# Reading an Antibody Interface, Edit by Edit

The target is the resolvase/invertase-type recombinase catalytic domain-containing protein from Nocardia jinanensis. Residues are numbered sequentially along each chain shown.

Target sequence: MPYPYARRPSAQLRPTAIGFVRTEISGPHAPRHAEQIQRHARESGYRYLYTLRPPDDEPNPLTYVRALATALGAEVIIAFDLGQVDDRPALICDLGYRLETVCPHTVWAPSVPALVSGGAKV

Starting antibody, VH and VL: VH: EVQLVESGPGLVQPSQSLSITCTVSGFSLTSYPVHWVRQSPGKGLEWLGVIFQGDYTAYNAAFISRLSITKDNSKSQVFFKMNSLQPNDTAVYYCDRPISFSKDEYYWGQGTLVTVSA VL: DVLMTQSPLSLPVSLGDQASISCRSSQTEDPLVGYLFLEWYLQKPGQSPKLLIYKASKRDYGVPDRFSGSGSGTDFTLKISRVEAEDLGVYYCFQLFNGQFTFGGGTKLEIK

The two are predicted to dock like this:
């Protein structure tokens, strides 16, 4: 099972997480939102990798974050608030990812199994 | 200005360990992952591993038994250690910050040549 | 493991010719992932690799429009519409797939 090639302990008790910040929504607060996402992930016990900031001209930023979660084998996507997902958490959860927000703190369970991760468990 | 600068030993004897320090400036290691790549005449570019903002690492399977990547965020330094070097480990070693996951620009270090004597 | 296979390994051209370099991933279950995280780099002699193309088709800042990338699924192509002397060097594709970061074997673009 080659995915991912991390030297983590074999116990898979901590889900892998990435953060997500749309600069066109966060504006000058984007660095603060990213920092708060990282802190939330650590306090929640997730294996936090990093926070994605899609290019400003990305026409499908929610598809972009889904693709990255798949590519890195992440189960959890963390955003500052629901505005980052156009106030529609189903856009993330119906793709099979857990969504969490920071302020206010909310948790949205996936409605289907995660899309392709190559079968790896992390 | 973003920079990554590798500092390594130049010459390594067979079976010894290689240590390289990547010193970064212009960005925080708490905000970006850092990758290690090497280039040799026989294999071209090879991805070796990454250390993420959250201190988690991923390694190329061919190197995982002898490679360790760590960092010190307060010193802006990433540490690369590889054990049991052999002559075919002779390569230019790079640290870099690639673009592929972010809007931010990628940066490569200038590389440091490591020669393992035959 | 995921393999990135480039062809050709060496591509001799005359200045002004069109050049085409292909890159094939051995496996991806999600074509969007393969597309979004596929990059092309050029390494000129004595230099570090430089990003040319990201997201399979987007040129990096300052890259001339004679460079174009395309492809989907497992098959990707870099084209140079009119090769100039400054384009000579070794081209690498690069992909993130399933937690693996992989370079292709390289294609040397050189004068006939």
């Amino acid at each position: 099972m080659p995915y991912p090639y991390a030297r983590r302990p074999s116990a898979q008790l901590r889900p892998t997480a990435i953060g997500f910040v749309r600069t066109e929504i966060s504006g000058p607060h984007a660095p603060r939102h990213a920092e708060q996402i990282q802190r939330h992930a650590r306090e929640s016990g997730y294996r936090y990798l990093y926070t994605l900031r899609p290019p400003d001209d990305e026409p499908n930023p929610l598809t972009y974050v889904r693709a990255l979660a798949t590519a890195l084998g992440a189960e959890v996507i963390i955003a500052f608030d629901l505005g980052q997902v156009d106030d529609r958490p189903a856009l993330i959860c119906d793709l099979g990812y857990r969504l969490e927000t920071v302020c206010p703190h909310t948790v949205w369970a996936p409605s289907v199994p995660a899309l392709v991760s190559g079968g790896a468990k992390v | 200005e973003v920079q990554l600068v590798e500092s390594g030993p130049g010459l390594v004897q067979p079976s010894q360990s290689l240590s390289i320090t990547c010193t970064v400036s212009g960005f925080s290691l708490t905000s970006y992952p850092v990758h290690w790549v090497r280039q040799s005449p026989g294999k071209g570019l090879e991805w070796l591993g990454v250390i993420f903002q959250g201190d988690y690492t991923a390694y190329n399977a061919a190197f995982i038994s002898r490679l360790s990547i760590t960092k010190d965020n307060s010193k802006s330094q990433v540490f690369f250690k590889m054990n049991s070097l052999q002559p075919n480990d002779t390569a230019v070693y790079y640290c870099d910050r690639p673009i592929s996951f972010s809007k931010d620009e990628y940066y490569w270090g200038q590389g440091t040549l490591v020669t393992v004597s035959a | 493991d995921v393999l990135m296979t480039q062809s050709p390994l060496s591509l001799p051209v005359s200045l002004g010719d069109q050049a085409s370099i292909s890159c094939r991933s051995s496996q991806t279950e999600d074509p969007l992932v393969g597309y979004l995280f596929l990059e092309w780099y050029l390494q000129k002699p004595g230099q570090s690799p430089k990003l040319l193309i990201y997201k399979a088709s987007k040129r990096d800042y300052g890259v001339p429009d004679r460079f174009s990338g395309s492809g989907s699924g497992t098959d990707f192509t870099l084209k140079i519409s009119r090769v100039e002397a400054e384009d000579l060097g070794v081209y690498y594709c690069f992909q993130l797939f399933n937690g693996q970061f992989t370079f292709g074997g390289g294609t040397k673009l050189e004068i006939k």

Structures and changes in binding alike are computed here; none has been measured.

## 1. Y56W in VH

The first template is the starting design, and the edit is Y56W in CDR-H2 of VH. Provided Y56W is present, the binder's hold on the target is predicted to stay about the same. In the template, Y56 packs against R8 and R47 of the target and hydrogen-bonds to R14. W56 keeps only the packing on R47. The larger aromatic surface may make up for the lost contacts, or those contacts may count for little. The template keeps Y56.

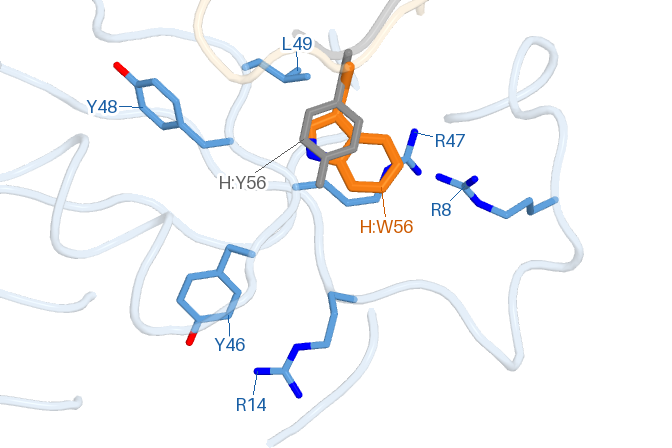
Y56W in VH, with the old side chain in gray, the new one in orange and target residues, including R14 and R47, in blue. These views use one predicted model apiece and draw its polar contacts as dashes; the discussion ignores those that don't recur across predictions.

## 2. L32I in VL

This step makes one edit, L32I, in CDR-L1 of VL. For the L32I variant, the predicted strength of binding persists, about level with the template. L32 packs on T63 of the target, and I32 does the same. Elsewhere, A58 of VH gains packing on target Y5, while Y56 of VH loses its hydrogen bond to target R14. Leucine and isoleucine are equally large and equally greasy, which probably explains why so little changes. L32 stays in the template.

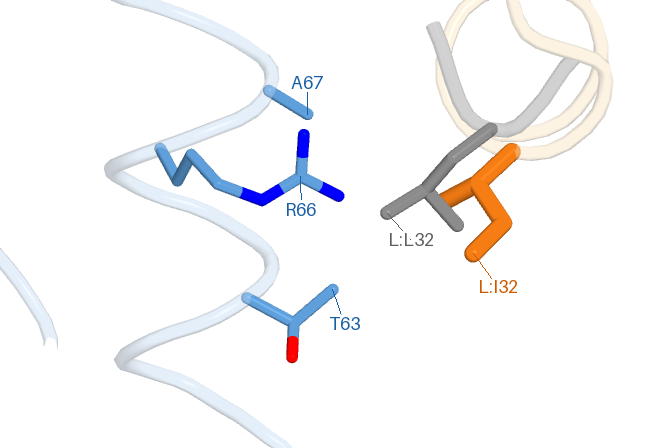
L32I in VL, near T63, R66 and A67 of the target.

## 3. Q53R in VH

The edit is Q53R, in CDR-H2 of VH. If we introduce Q53R, what we will see is much looser binding, according to the prediction. In the template, Q53 packs on Y48 and Y50 of the target, and its backbone pairs with the backbone of L49. With arginine there, the model finds no placement it can trust, so no new contacts can be read. One likely reason is charge: this side of VH already faces R8, R14 and R47 of the target, and another positive group would be unwelcome. The template keeps Q53.

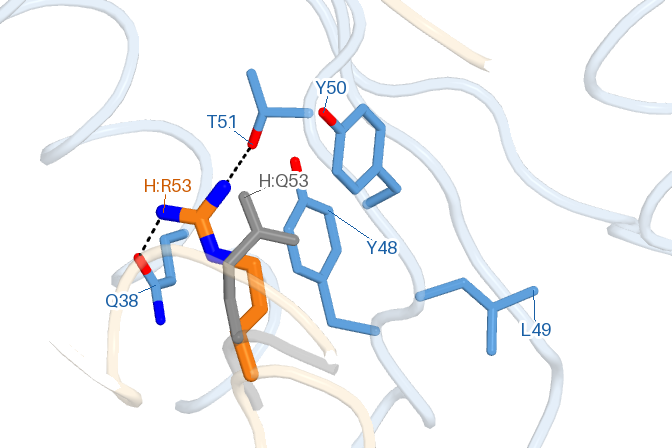
Q53R in VH, near Y48, L49 and Y50 of the target.

## 4. L96K in VL

The edit is L96K, in CDR-L3 of VL. The L96K variant shows poorer predicted binding than the template. L96 packs on A71 and L72 of the target, whereas K96 makes only slight contact with A71. The binder also settles differently: F37 of VL loses its packing on target Y64, and K103 of VH loses its salt bridge with target D56. A charged side chain is probably a poor partner for alanine and leucine, though the wider shift may share the blame. L96 remains.

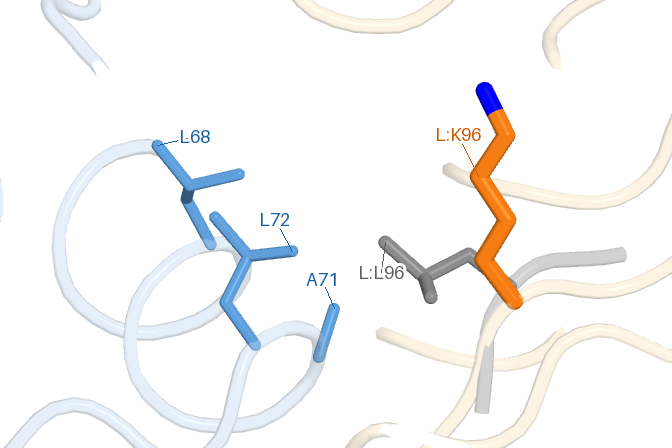
L96K in VL, near L68, A71 and L72 of the target.

## 5. S102D in VH

The edit is S102D, in CDR-H3 of VH. Adding S102D to the binder should make binding much tighter, by prediction. S102 has only a slight touch on target R53. D102 packs on Y50 and R53, hydrogen-bonds to Y50, and uses its side chain to hydrogen-bond to the backbone of R53. The binder shifts, and some contacts are lost, among them the salt bridge between K103 of VH and target D56. The gain plausibly comes from placing a negative, hydrogen-bonding group beside a tyrosine and an arginine. S102D is carried forward into the template.

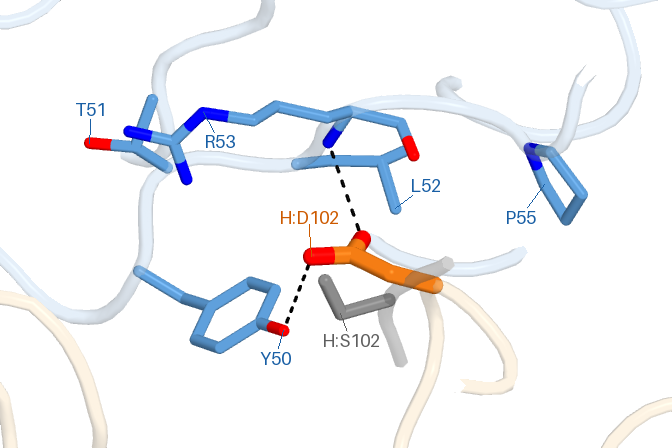
S102D in VH, near Y50, R53 and P55 of the target.

## 6. P33Y in VH + L96Y in VL

Two edits arrive together: P33Y in CDR-H1 of VH and L96Y in CDR-L3 of VL. Provided P33Y + L96Y is present, the binder's hold on the target is predicted to loosen greatly. In the template, P33 packs on target Y50, and L96 packs on A71 and L72. For the double variant, the model gives no reliable placement, so the fate of these contacts is unknown. Both edits add bulk where the template already touches the target, which may be the trouble, but the pair cannot show which edit does the harm. Neither is kept.

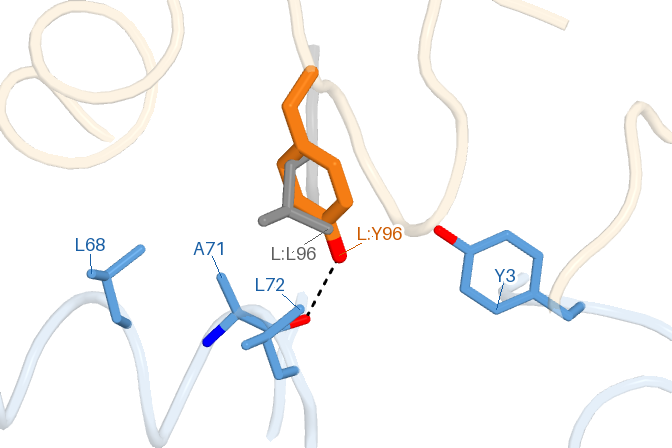
L96Y in VL, near L68, A71 and L72 of the target.

## 7. F101S in VH

The edit is F101S, in CDR-H3 of VH. For the F101S variant, the predicted strength of binding shrinks sharply. F101 packs on Y50 and L68 of the target, and its backbone hydrogen-bonds to Y64. No trustworthy placement emerges for S101. Serine is small and polar, so it cannot replace the broad greasy surface of phenylalanine, and that is the likeliest reason for the loss. F101 stays in the template.

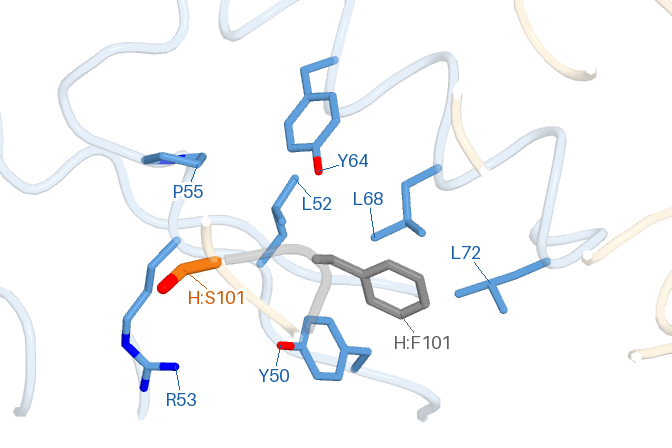
F101S in VH, laid onto the earlier design's pose, near Y50, Y64 and L68 of the target.

## 8. K55W in VL

The edit is K55W, in CDR-L2 of VL. If we introduce K55W, what we will see is much looser binding, as modelled. K55 forms a salt bridge with target E58 and packs on Y64. W55 still packs on Y64 and adds P55 of the target, but it cannot pair with the acid. Nearby, K58 of VL gains a salt bridge with target D57, while F37 of VL loses its packing on Y64. The result suggests that a positive charge facing E58 matters more here than extra aromatic surface. The template keeps K55.

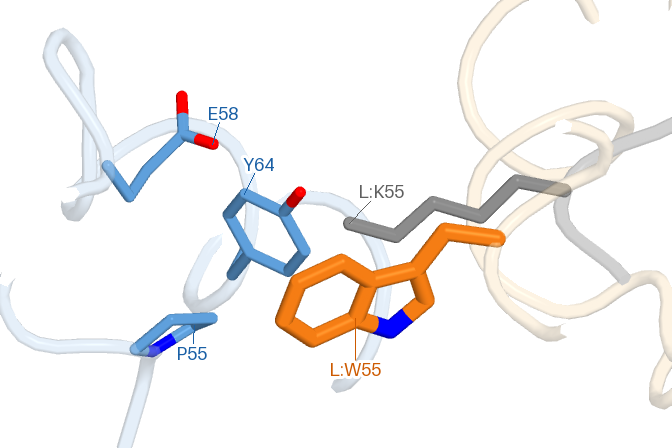
K55W in VL, near P55, E58 and Y64 of the target.

## 9. D30L + F97H in VL

Two VL edits are made together: D30L in CDR-L1 and F97H in CDR-L3. The D30L + F97H variant shows essentially unchanged predicted binding. D30 forms a salt bridge with target R66, and L30 makes no lasting contact in its place. F97 has slight contact with A71 and S117 of the target; H97 keeps only the touch on A71. The salt bridge may contribute little, or H97 may offset its loss; the pair leaves this open. Both original residues stay.

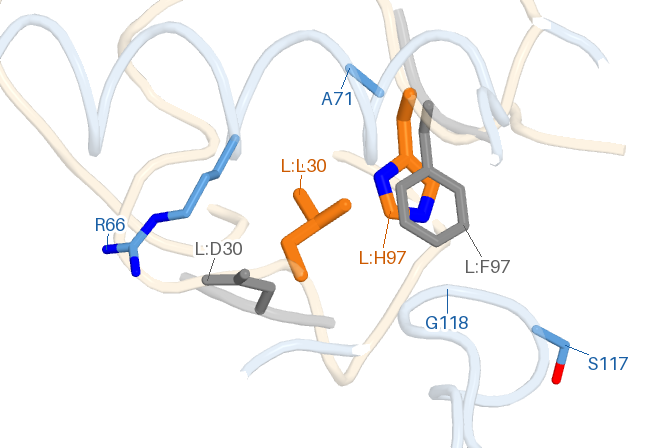
D30L and F97H in VL, near R66, A71 and S117 of the target.

## 10. F97L + G99Y in VL

Two CDR-L3 edits in VL are combined, F97L and G99Y. Adding F97L + G99Y to the binder should make binding no different, or nearly so. L97 loses the slight contacts that F97 had. Y99 keeps the backbone pairing of G99 with target A71 and adds packing on Y5, L72 and G73. The contacts alone do not explain why this new surface brings no predicted gain; a cost from F97L could be hiding it. Neither edit enters the template.

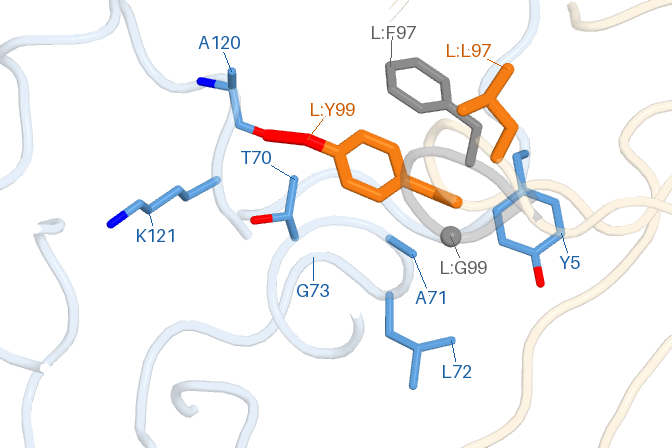
F97L and G99Y in VL, near Y5, A71 and L72 of the target.

## 11. G54L + Y56D in VH

Two CDR-H2 edits in VH are made together, G54L and Y56D. Provided G54L + Y56D is present, the binder's hold on the target is predicted to tighten. G54 pairs through its backbone with target Y48; L54 gives that up and packs on Q38, R42 and Y48. Y56 packs on R47 and L49, while D56 forms salt bridges with R14 and R47. A negative charge between two arginines is a plausible source of the gain, but L54 may contribute too, and the pair does not divide the credit. Both edits join S102D in the template.

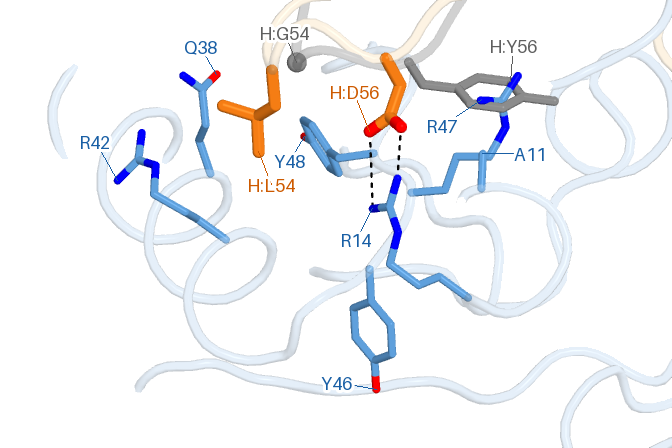
G54L and Y56D in VH, near R14, Q38, R42 and R47 of the target.

## 12. K103F in VH + F37L in VL

The edits are K103F in CDR-H3 of VH and F37L in CDR-L1 of VL. For the K103F + F37L variant, the predicted strength of binding shrinks. F103 packs on target P55, just as K103 does. F37 packs on Y64, A67, L68 and A71, but L37 reaches only L68. N98 of VL also loses its backbone pairing with A71. The smaller, non-aromatic side chain at position 37 is the likelier cause, although K103F cannot be cleared. Both original residues stay.

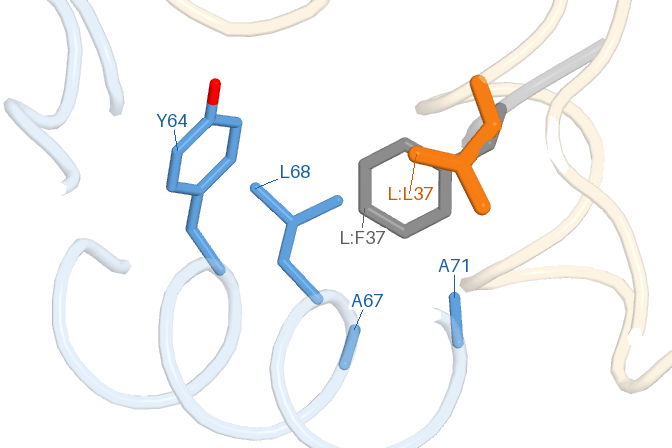
F37L in VL, near Y64, A67, L68 and A71 of the target.

## 13. Y32W in VH

The edit is Y32W, in CDR-H1 of VH. If we introduce Y32W, what we will see is steady binding, by prediction. Y32 has no lasting contact with the target, and W32 gains only a slight one with R53. One aromatic residue replaces another at the edge of the interface, so there is probably little to win or lose. Y32 remains.

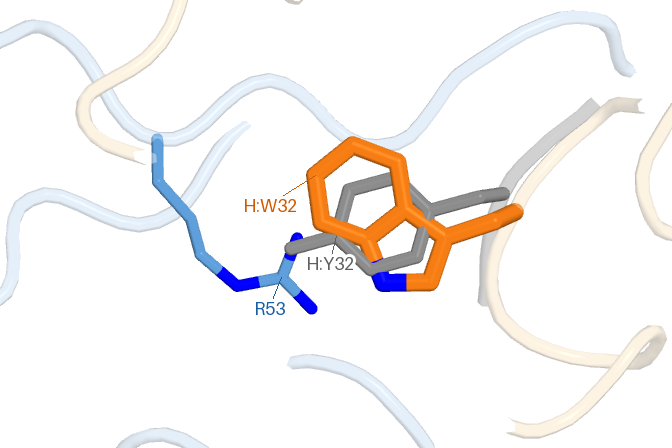
Y32W in VH, near R53 of the target.

## 14. S100A in VH + F101I in VL

The edits are S100A in CDR-H3 of VH and F101I in CDR-L3 of VL. The S100A + F101I variant shows poorer predicted binding. S100 lightly touches target Y64, and A100 lightly touches Y50 instead. F101 of VL has slight contact with Y5 and L72, which I101 loses. These changes look too small to explain the result, and the pair does not reveal which edit is responsible. The template keeps both original residues.

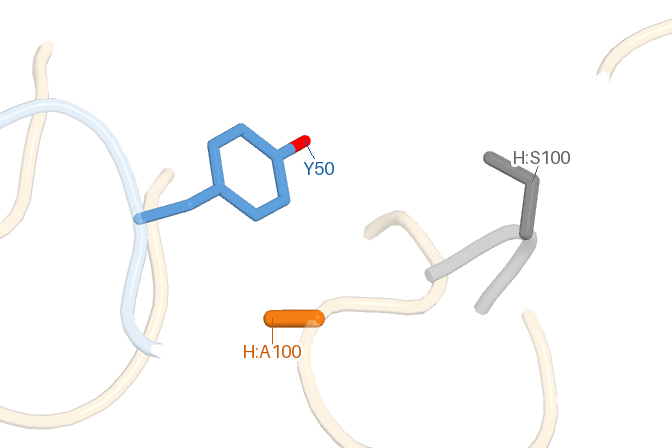
S100A in VH, with the old binder laid onto the new pose, near Y50 of the target.

## 15. F52W in VH

The edit is F52W, in CDR-H2 of VH. Adding F52W to the binder should make binding tighter, according to the prediction. F52 packs on target L49; W52 keeps that contact and adds L72. Tryptophan's larger aromatic surface probably lets it cover both leucines. F52W is carried forward, joining S102D, G54L and Y56D in the template.

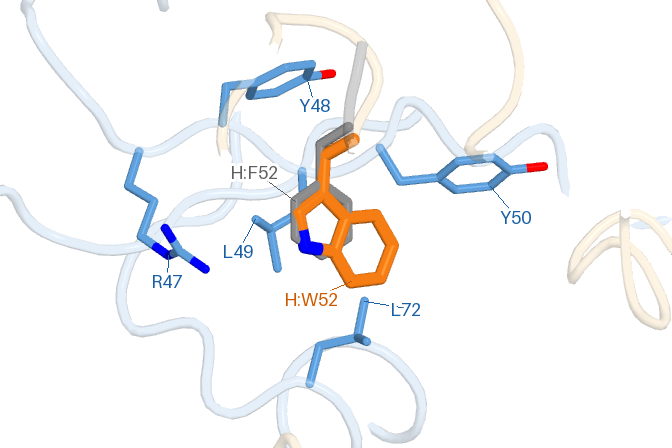
F52W in VH, near L49 and L72 of the target.

## 16. Q53L in VH

The edit is Q53L, in CDR-H2 of VH. Provided Q53L is present, the binder's hold on the target is predicted to stay about the same. Q53 pairs through its backbone with L49, packs on Y50, and hydrogen-bonds through its side chain to T51. L53 keeps the first two contacts and loses those with T51. F101 of VH gains packing on L72, which may help to balance the loss. Q53 stays.

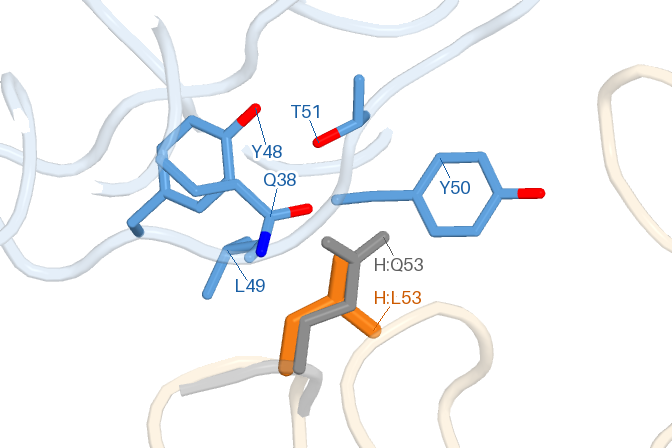
Q53L in VH, near L49, Y50 and T51 of the target.

## 17. T30S in VH

The edit is T30S, in CDR-H1 of VH. For the T30S variant, the predicted strength of binding persists at about the template's level. T30 only grazes target Q38, and S30 does the same. The two side chains are similar, small and polar, so a change of this kind probably matters little at such a loose contact. T30 is retained.

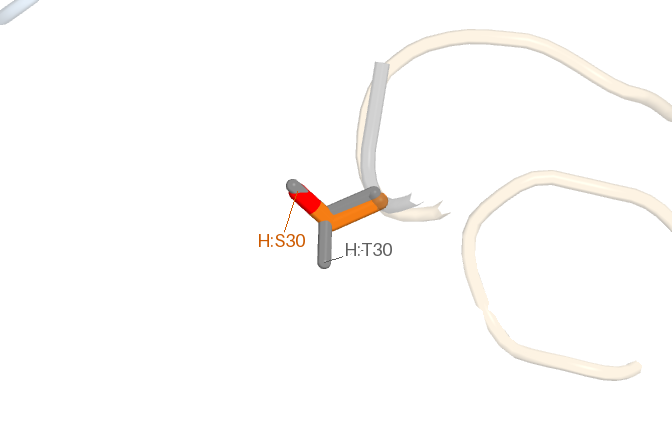
T30S in VH, where no target residue lies close enough to be drawn.

## What this target wants from a binder

The design that ends the series carries F52W, G54L, Y56D and S102D, all in VH, and is predicted to bind far more tightly than the starting antibody.

Final antibody, VH and VL: VH: EVQLVESGPGLVQPSQSLSITCTVSGFSLTSYPVHWVRQSPGKGLEWLGVIWQLDDTAYNAAFISRLSITKDNSKSQVFFKMNSLQPNDTAVYYCDRPISFDKDEYYWGQGTLVTVSA VL: DVLMTQSPLSLPVSLGDQASISCRSSQTEDPLVGYLFLEWYLQKPGQSPKLLIYKASKRDYGVPDRFSGSGSGTDFTLKISRVEAEDLGVYYCFQLFNGQFTFGGGTKLEIK

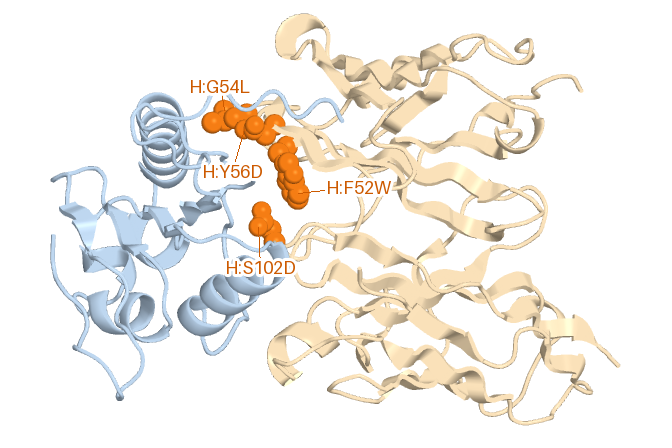
The whole final complex, with the target in pale blue, the binder in pale orange and the changed side chains as orange spheres.

The predictions favor matching charge to charge. Around R14, R47 and R53 of the target, they favor acidic side chains on VH: D102 has the clearest support, having been tested alone, while D56 shares its credit with L54. Opposite target E58, they favor a lysine at VL position 55, since tryptophan there costs a great deal. Not every salt bridge appears essential: losing the one from VL D30 to target R66 makes little difference, at least alongside F97H.

They also favor greasy surface over the target's Y50, L68, A71 and L72. VH F101 should stay large and aromatic, and W52 does better than phenylalanine by reaching both L49 and L72. VL L96 should not become lysine; tyrosine there is doubtful, having been tried only with P33Y. VL F37 seems best left whole, though its trimming was tested only with K103F.

At VH position 53, glutamine and leucine serve about equally well, but arginine is strongly disfavored. Similar swaps at VL position 32 and VH positions 30 and 32 change little, so effort is better spent where the side chain has firm contact and its charge, size or greasiness can suit the residue it faces.